# Fitting a minibinder to an acidic site on an XRE regulator

How can a small protein grip a surface that mixes exposed carboxylates with greasy side chains and open loop backbone? Acids need water or polar partners, hydrocarbon needs a close fit, and backbone needs well-aimed hydrogen bonds. The target posing this problem is a bacterial transcriptional regulator of the XRE family.

Target sequence: MNAQVQIIERDGQPEYAVVPIETYRRLLALAEDMEDIRAYDRAMAEISRGEDEILPAEVAERFLNGATQPLRIWREYRGLTQQKLADATGVGKSYISQIEAGKKQPTVGVLQALSRALAVDMEDLV

The starting binder has 63 residues and meets the target mainly through its helices 1 and 3.

Starting sequence: MNRTKEKIERRMRGLRYILRQAGITDKEEQLEVAKELAEKEPGDGSSLPELLIKRIEKEIEEQ

Co-folded model of the target and the binder:
Amino acid sequence: MNAQVQIIERDGQPEYAVVPIETYRRLLALAEDMEDIRAYDRAMAEISRGEDEILPAEVAERFLNGATQPLRIWREYRGLTQQKLADATGVGKSYISQIEAGKKQPTVGVLQALSRALAVDMEDLV
Amino acid sequence: MNRTKEKIERRMRGLRYILRQAGITDKEEQLEVAKELAEKEPGDGSSLPELLIKRIEKEIEEQ
Repeated sequence: MNAQVQIIERDGQPEYAVVPIETYRRLLALAEDMEDIRAYDRAMAEISRGEDEILPAEVAERFLNGATQPLRIWREYRGLTQQKLADATGVGKSYISQIEAGKKQPTVGVLQALSRALAVDMEDLV
Repeated sequence: MNRTKEKIERRMRGLRYILRQAGITDKEEQLEVAKELAEKEPGDGSSLPELLIKRIEKEIEEQ
């Protein structure tokens, strides 16, 4: 691999490398593998620390397709009506409804209250 | 991107990595293994095989 690399310099600094096309393809494949290794390691670390909740496939699909506001997905998954979430947080029911409709952005204080009641982080609701 | 969505995407990528490390590199082969995992896995990460099935089926369909 290394003996077939030619370096092209600009102003005395290496700027480009010329490699055989098969070497280039192997380097790309290795780079992809490293991204996957990091993703695997991070996922395993999160699970071992108890930081992540395991979601049923249908709930996870709702997050993946992006058609439903995260607040609504988490509220329904926790089994709460909008009114019960409002009661638990002091946040107005109509405000919760507007956030879930995508019509309003919650303030930080509101996000803190909602995330505590739903047992998630604020980043999971936005 | 929503953090919950990001975590789900990372886990699917990680499962695919595990399959490649086991020598399962072809999409159709990965699909078959994901189906087996979905049928046999208890609930402790159970959504990942089902999600991966749908992802791979979509990729094959788009070829």

Every structure and binding outcome here comes from computation, not measurement. Each step mutates the parent, meaning the best binder so far, and is compared with it. Residues belong to the binder unless labelled as the target's.

## The binder's helical face

Q: Is Glu9Tyr+Glu50Ala predicted to retain, exceed or fall short of the parent's binding?

A: It is predicted to fall short. Glu9 in helix 1 rests against target Leu64, and Glu50 in helix 3 against target Ala57. Both replacements only graze those partners, although Arg13 gains contact with target Glu35. Lost packing may be the cost, but neither mutation is tested alone.

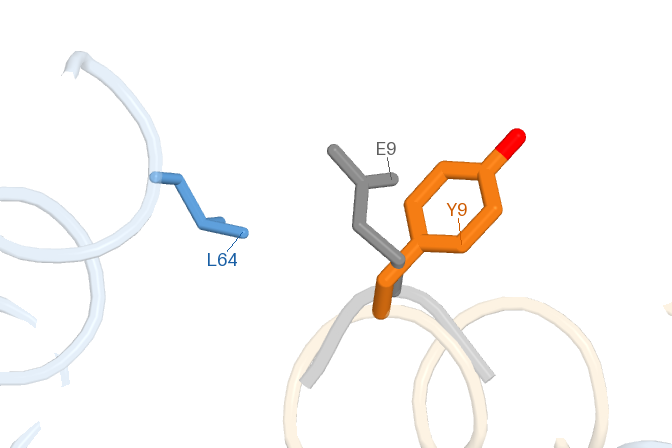
Glu9Tyr beside target Leu64, with the old side chain gray, the new one orange and target residues blue. The close-ups each come from a single predicted structure, whose polar contacts are dashed; the text goes by what most predictions agree on, which may be fewer bonds.

Q: Before I order Ser46Asp+Ser47Ala, is it expected to hurt binding?

A: No, it is computed to be essentially neutral, and the parent stays. Position 46 in helix 3 hardly reaches target Ile54 either way. Ala47 loses serine's hydrogen bond to the target Leu55 backbone but still nestles against target Pro56 and Ala57, suggesting that this bond is dispensable here.

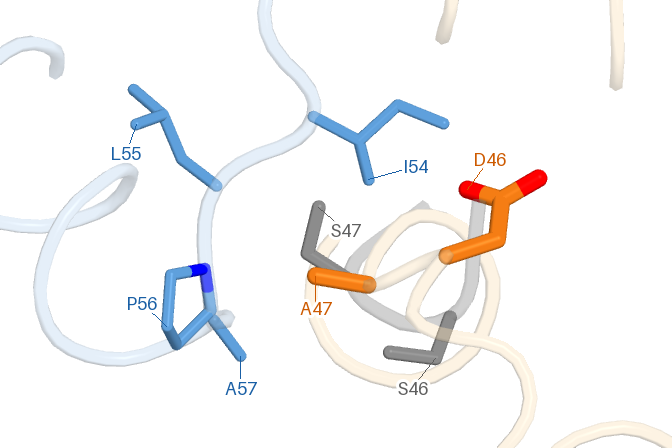
Ser46Asp+Ser47Ala with target Ile54, Leu55, Pro56 and Ala57.

Q: My budget covers only predicted improvements. Does Asn2Asp+Arg20Leu qualify?

A: It doesn't; modelled binding goes down. Asn2, in the opening loop, donates hydrogen bonds to the backbone of target Asp124 and Val126, which a charged aspartate side chain cannot do. Leu20 in helix 1 forfeits arginine's salt bridges to target Asp33 and Asp36. The binder also shifts, and either mutation could be responsible.

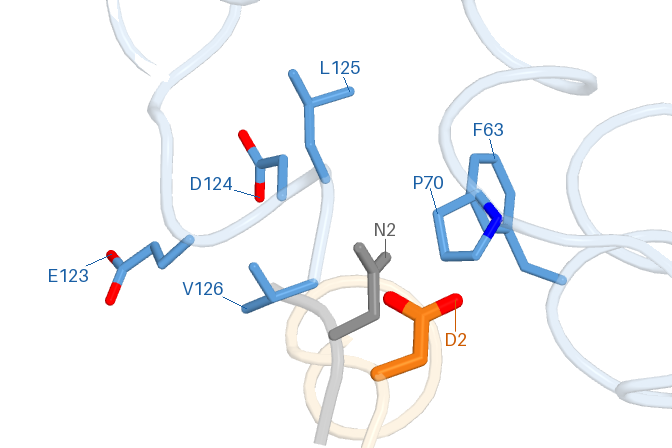
Asn2Asp with target Phe63, Pro70 and Glu123 through Val126.

Q: Is Ile8Val likely to make the binder stickier?

A: No, it is predicted to be less sticky. Ile8 in helix 1 fits against target Ala60, Phe63 and Leu64. Valine, one carbon smaller, no longer reaches the phenylalanine, probably leaving this hydrophobic patch underfilled.

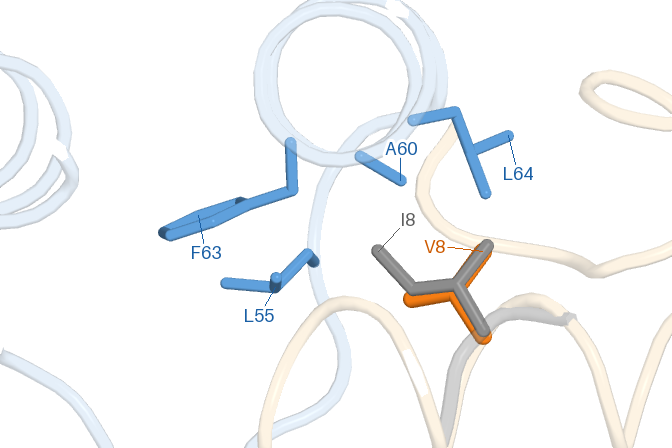
Ile8Val among target Leu55, Ala60, Phe63 and Leu64.

Q: How does Glu9Arg+Leu51Glu compare with the parent?

A: Its predicted binding falls far short. Arg9 largely lets go of target Leu64. Glu51 in helix 3 keeps leucine's neighbours, target Ala60, Glu61 and Leu64, but puts a carboxylate against hydrocarbon and beside another acid. That mismatch is a plausible cause, though the mutations are not separated.

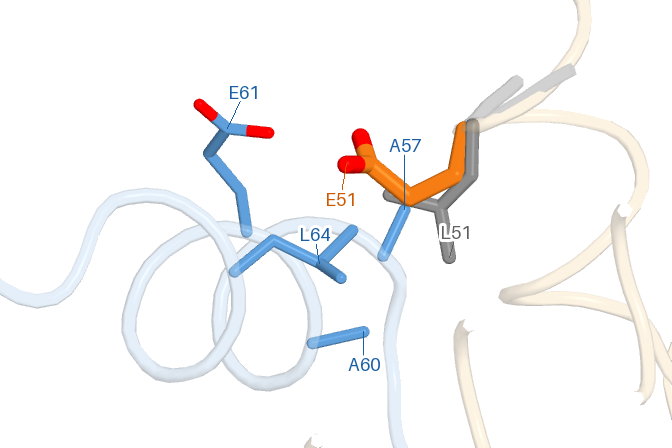
Leu51Glu with target Ala57, Ala60, Glu61 and Leu64.

Q: Would ordering Met12Leu cost me any binding?

A: No, it is predicted to be about neutral, and the parent is unchanged. Met12 in helix 1 leans on target Leu64, which leucine only brushes. The salt bridge from Lys54 to target Glu61 also disappears, so neither contact seems essential.

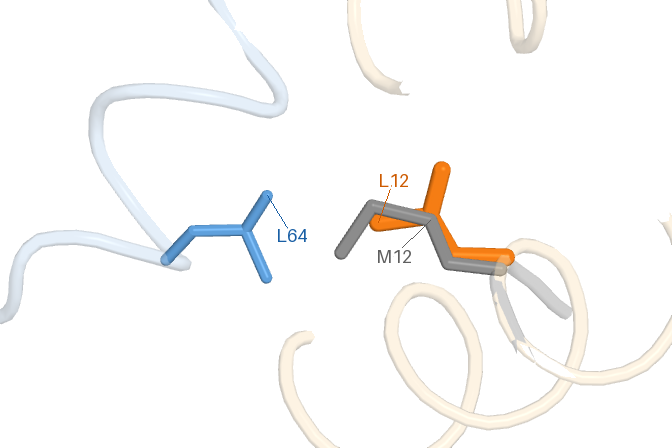
Met12Leu beside target Leu64.

## Helix 3 and the neighbouring hydrophobic patch

Q: Does Gly45Leu+Leu48Ile qualify for a budget reserved for improvements?

A: It qualifies; predicted binding goes up, and this becomes the parent. Gly45 scarcely meets target Ile54, whereas leucine supplies a nonpolar side chain to lie against it. Position 48, also in helix 3, has no steady target contact before or after. The new packing is the visible explanation, but credit belongs to the pair.

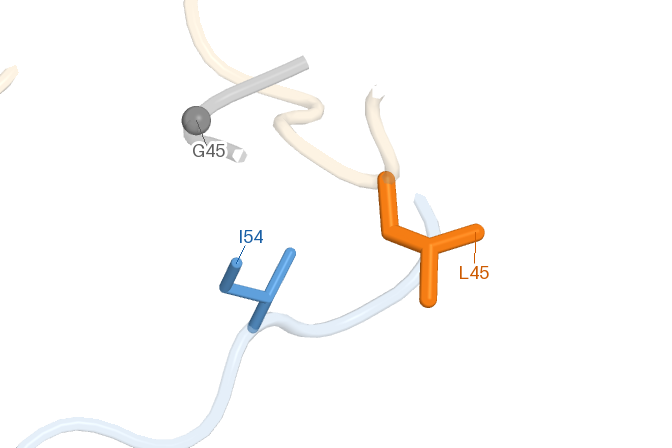
Gly45Leu near target Ile54, with the old binder laid onto the new pose.

Q: Should Ser47Lys make the binder stickier?

A: No, the prediction is a weaker grip. Lysine touches target Pro56 but loses both target Ala57 and the bond to the target Leu55 backbone. Since the alanine variant tolerates losing that bond, lysine's length or charge is the likelier problem.

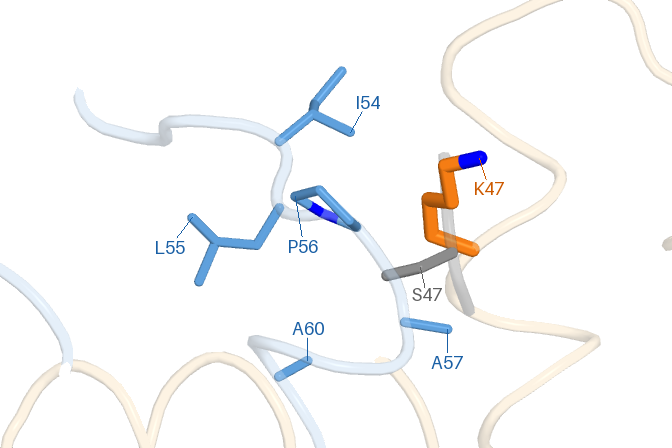
Ser47Lys with target Ile54 through Ala57 and Ala60.

Q: Does Leu51Phe match, beat or trail the parent?

A: It trails by a large margin in predicted binding. The ring still meets target Ala57, Glu61 and Leu64 but loses target Ala60. A flat aromatic group apparently fits poorly where branched leucine sits, so hydrophobicity alone is not enough.

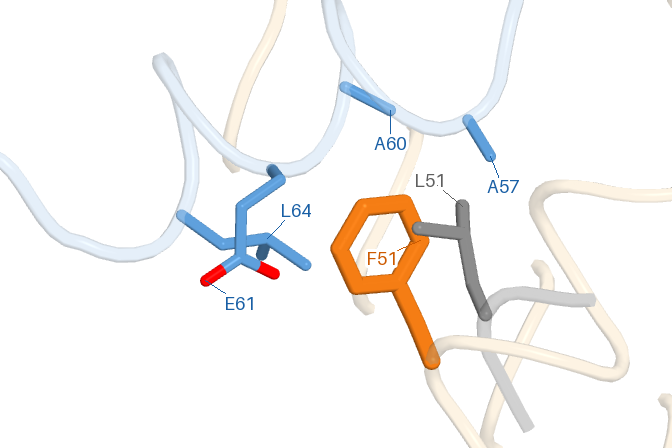
Leu51Phe with target Ala57, Ala60, Glu61 and Leu64.

Q: Before Met12Lys goes on the order sheet, does it hurt?

A: Yes, modelled binding suffers badly. Lysine makes only glancing contact with target Leu64, and Arg20 loses its salt bridge to target Asp33. Leucine at position 12 loosens the same Leu64 contact harmlessly, so placing a charge by the hydrophobic patch is the more likely fault.

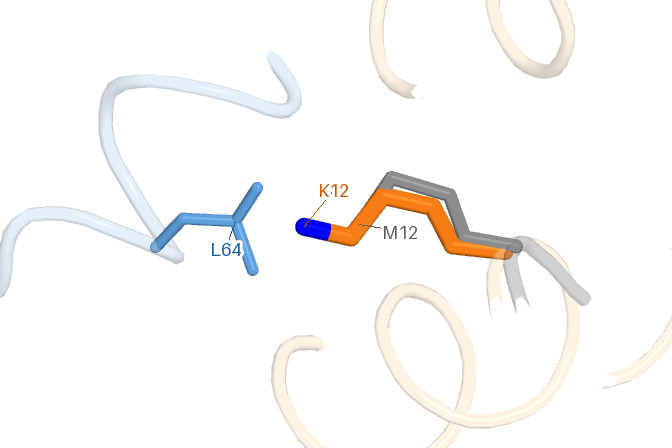
Met12Lys beside target Leu64.

Q: If I pay only for gains, does Asp44Asn make the cut?

A: It does; computed binding rises, and the mutation joins the parent. Asp44 in helix 3 has no lasting target contact. Asparagine hydrogen-bonds to the target Ile54 backbone and settles against target Ile54, Leu55 and Pro56. Trading a negative charge for an amide donor plausibly suits this loop, even though Arg10 loses its salt bridge to target Glu46.

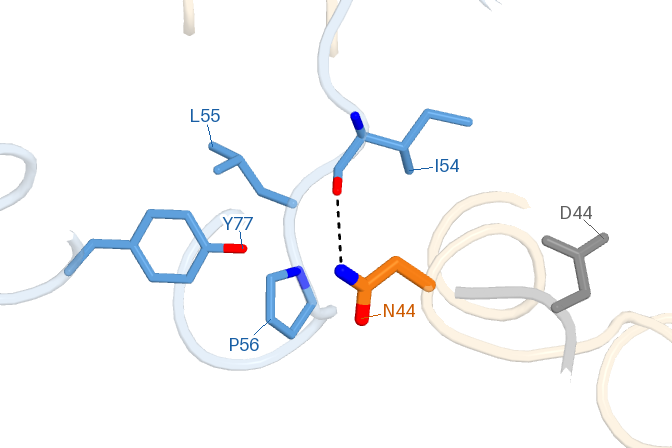
Asp44Asn with target Ile54, Leu55, Pro56 and Tyr77, the old binder laid onto the new pose.

## Around the target's Leu64 and Trp74

Q: Is Glu9Asp+Met12Ile likely to add stickiness?

A: No, predicted binding is about unchanged, and the parent stands. Both new side chains draw back from target Leu64, while position 9 stays acidic and position 12 nonpolar. Looser contact at position 9 is therefore unlikely, by itself, to explain the earlier setbacks involving it.

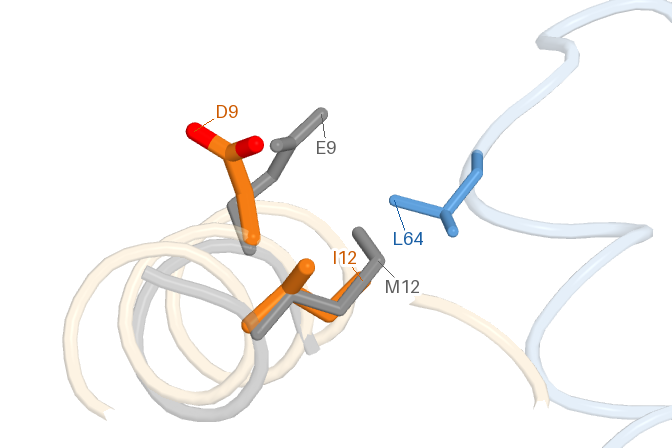
Glu9Asp+Met12Ile beside target Leu64.

Q: Will Thr4Met retain, exceed or fall short of the parent's binding?

A: It is modelled to fall short. Thr4, at the start of helix 1, tucks against target Phe63 and Trp74 and hydrogen-bonds to target Trp74 and Asp124. Methionine keeps the packing but loses the bonds, and Asn2 releases the target backbone too. The hydroxyl appears to organize this polar network.

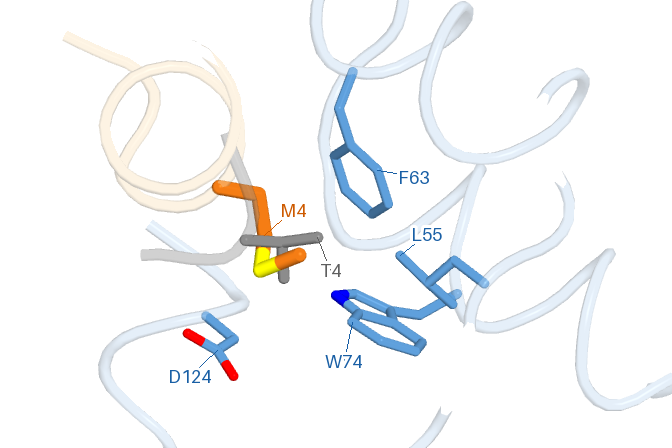
Thr4Met with target Leu55, Phe63, Trp74 and Asp124.

Q: Can I order Lys54Arg without hurting binding?

A: Yes, it is predicted to be essentially neutral, so it is not carried forward. Lys54 in helix 3 lies against target Glu61 and pairs with its charge. Arginine gives up the packing and bridges both target Glu58 and Glu61. Water may compete away much of the extra bridge's value.

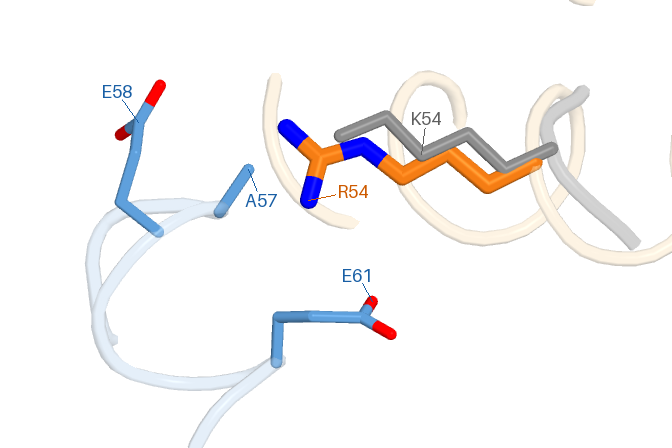
Lys54Arg with target Ala57, Glu58 and Glu61.

Q: Does Glu9Ser+Leu15Met earn a place in an improvements-only budget?

A: It doesn't; predicted binding drops steeply. Ser9 hardly reaches target Leu64, and Met15 in helix 1 abandons leucine's contact with target Tyr40. Asn44 also loses its bond to the target Ile54 backbone. The disturbance spreads beyond the mutated sites and cannot be assigned to either one.

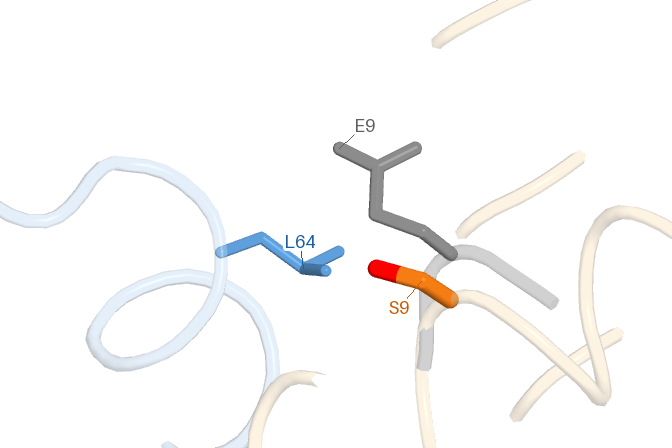
Glu9Ser beside target Leu64.

Q: Is the binder likely to be stickier with Arg3Lys+Ser47Thr?

A: No, computed binding stays about level, and the parent is kept. Lys3 in helix 1 preserves arginine's salt bridge to target Asp121 but not the one to target Asp124. Thr47 keeps serine's contacts and adds a hydrogen bond to the target Ala57 backbone. These conservative swaps may each be harmless, or may offset one another.

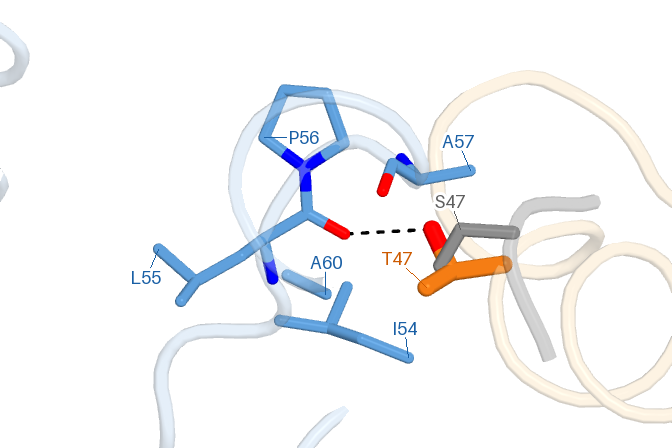
Ser47Thr with target Ile54 through Ala57 and Ala60.

## The ends of helix 1

Q: Where does Thr4Ala stand against the parent?

A: Its predicted binding falls far short. Alanine still touches target Phe63 but loses the hydrogen bonds to target Trp74 and Asp124, along with packing against the tryptophan. Methionine keeps that packing and suffers less, suggesting that threonine's bulk and hydroxyl both matter.

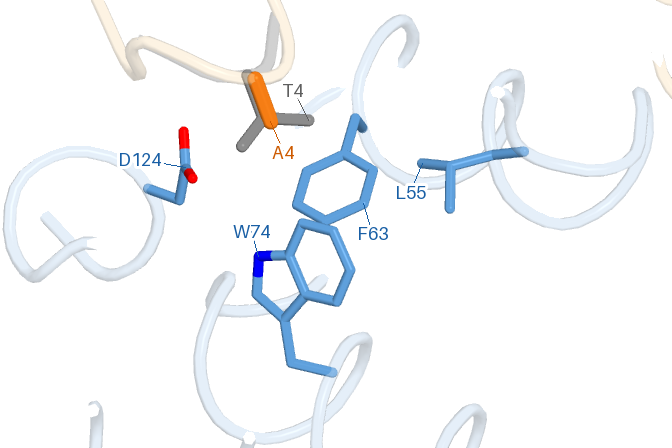
Thr4Ala with target Leu55, Phe63, Trp74 and Asp124.

Q: Before I order Tyr17Ala, should I expect it to hurt?

A: No, it is actually predicted to help, and it becomes the parent. Alanine touches target Asp33 and Ile37, just as tyrosine does. Meanwhile Ile18 reaches target Ile37, Arg20 bridges to target Asp33, and Arg11 hydrogen-bonds to the target Glu53 backbone. Removing the ring may let helix 1 seat more closely.

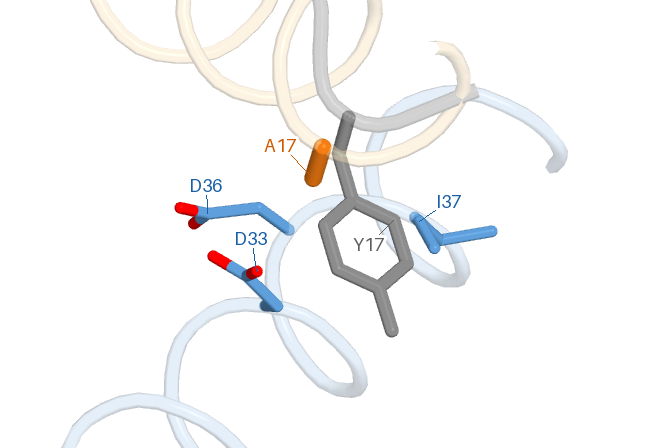
Tyr17Ala with target Asp33, Asp36 and Ile37.

Q: With money only for gains, should I include Lys5Glu?

A: No; predicted binding is flat, and the parent stays. Glutamate loses lysine's hydrogen bond to the target Leu64 backbone but still lies along target Phe63 and Leu64. The side chain's hydrocarbon stem seems to matter more than its charged tip.

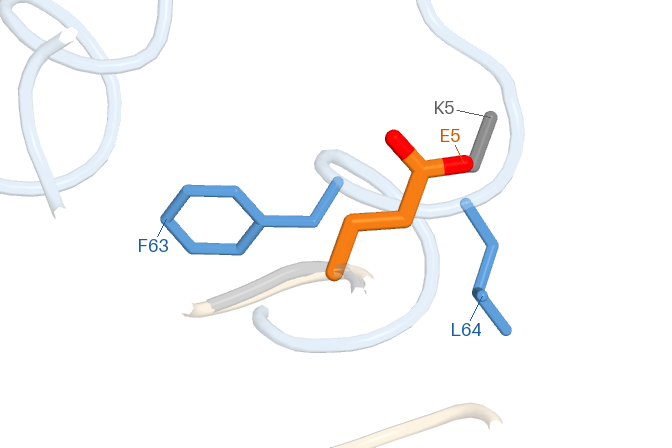
Lys5Glu with target Phe63 and Leu64.

## What this target wants

The best design carries Tyr17Ala+Asp44Asn+Gly45Leu+Leu48Ile. It is predicted to bind far better than the starting design, with a confidently modelled interface.

Final sequence: MNRTKEKIERRMRGLRAILRQAGITDKEEQLEVAKELAEKEPGNLSSIPELLIKRIEKEIEEQ

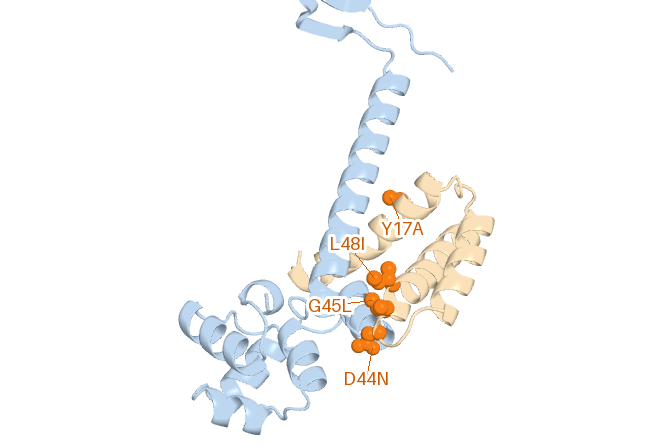
The final complex, with the target pale blue, the binder pale orange and side chains that differ from the start as orange spheres.

The predictions favor closely fitted aliphatic side chains on the target's Ala60, Phe63 and Leu64 patch: isoleucine at binder position 8 and leucine at 51, with a nonpolar residue nearby at 12. At position 4 they favor threonine, which both touches the target's aromatic rings and hydrogen-bonds to target Trp74 and Asp124. Asn2 ties down the neighbouring target backbone.

Along the target loop from Ile54 to Pro56, they favor an amide at binder position 44 and a small residue at 47. Leu45 and Ile48 are supported only as a pair; in the final model it is Ile48 that meets target Tyr40, Met44 and Ile54. Facing target Asp33 and Ile37, position 17 does better with alanine than tyrosine.

Basic residues at 3, 7, 11, 13, 20 and 54 pair with the target's acids, though an extra salt bridge at 54 brings no predicted gain. The predictions argue against shrinking Ile8, removing the Thr4 hydroxyl, putting lysine at 12 or 47, and placing an aromatic ring or, less certainly, an acid at 51.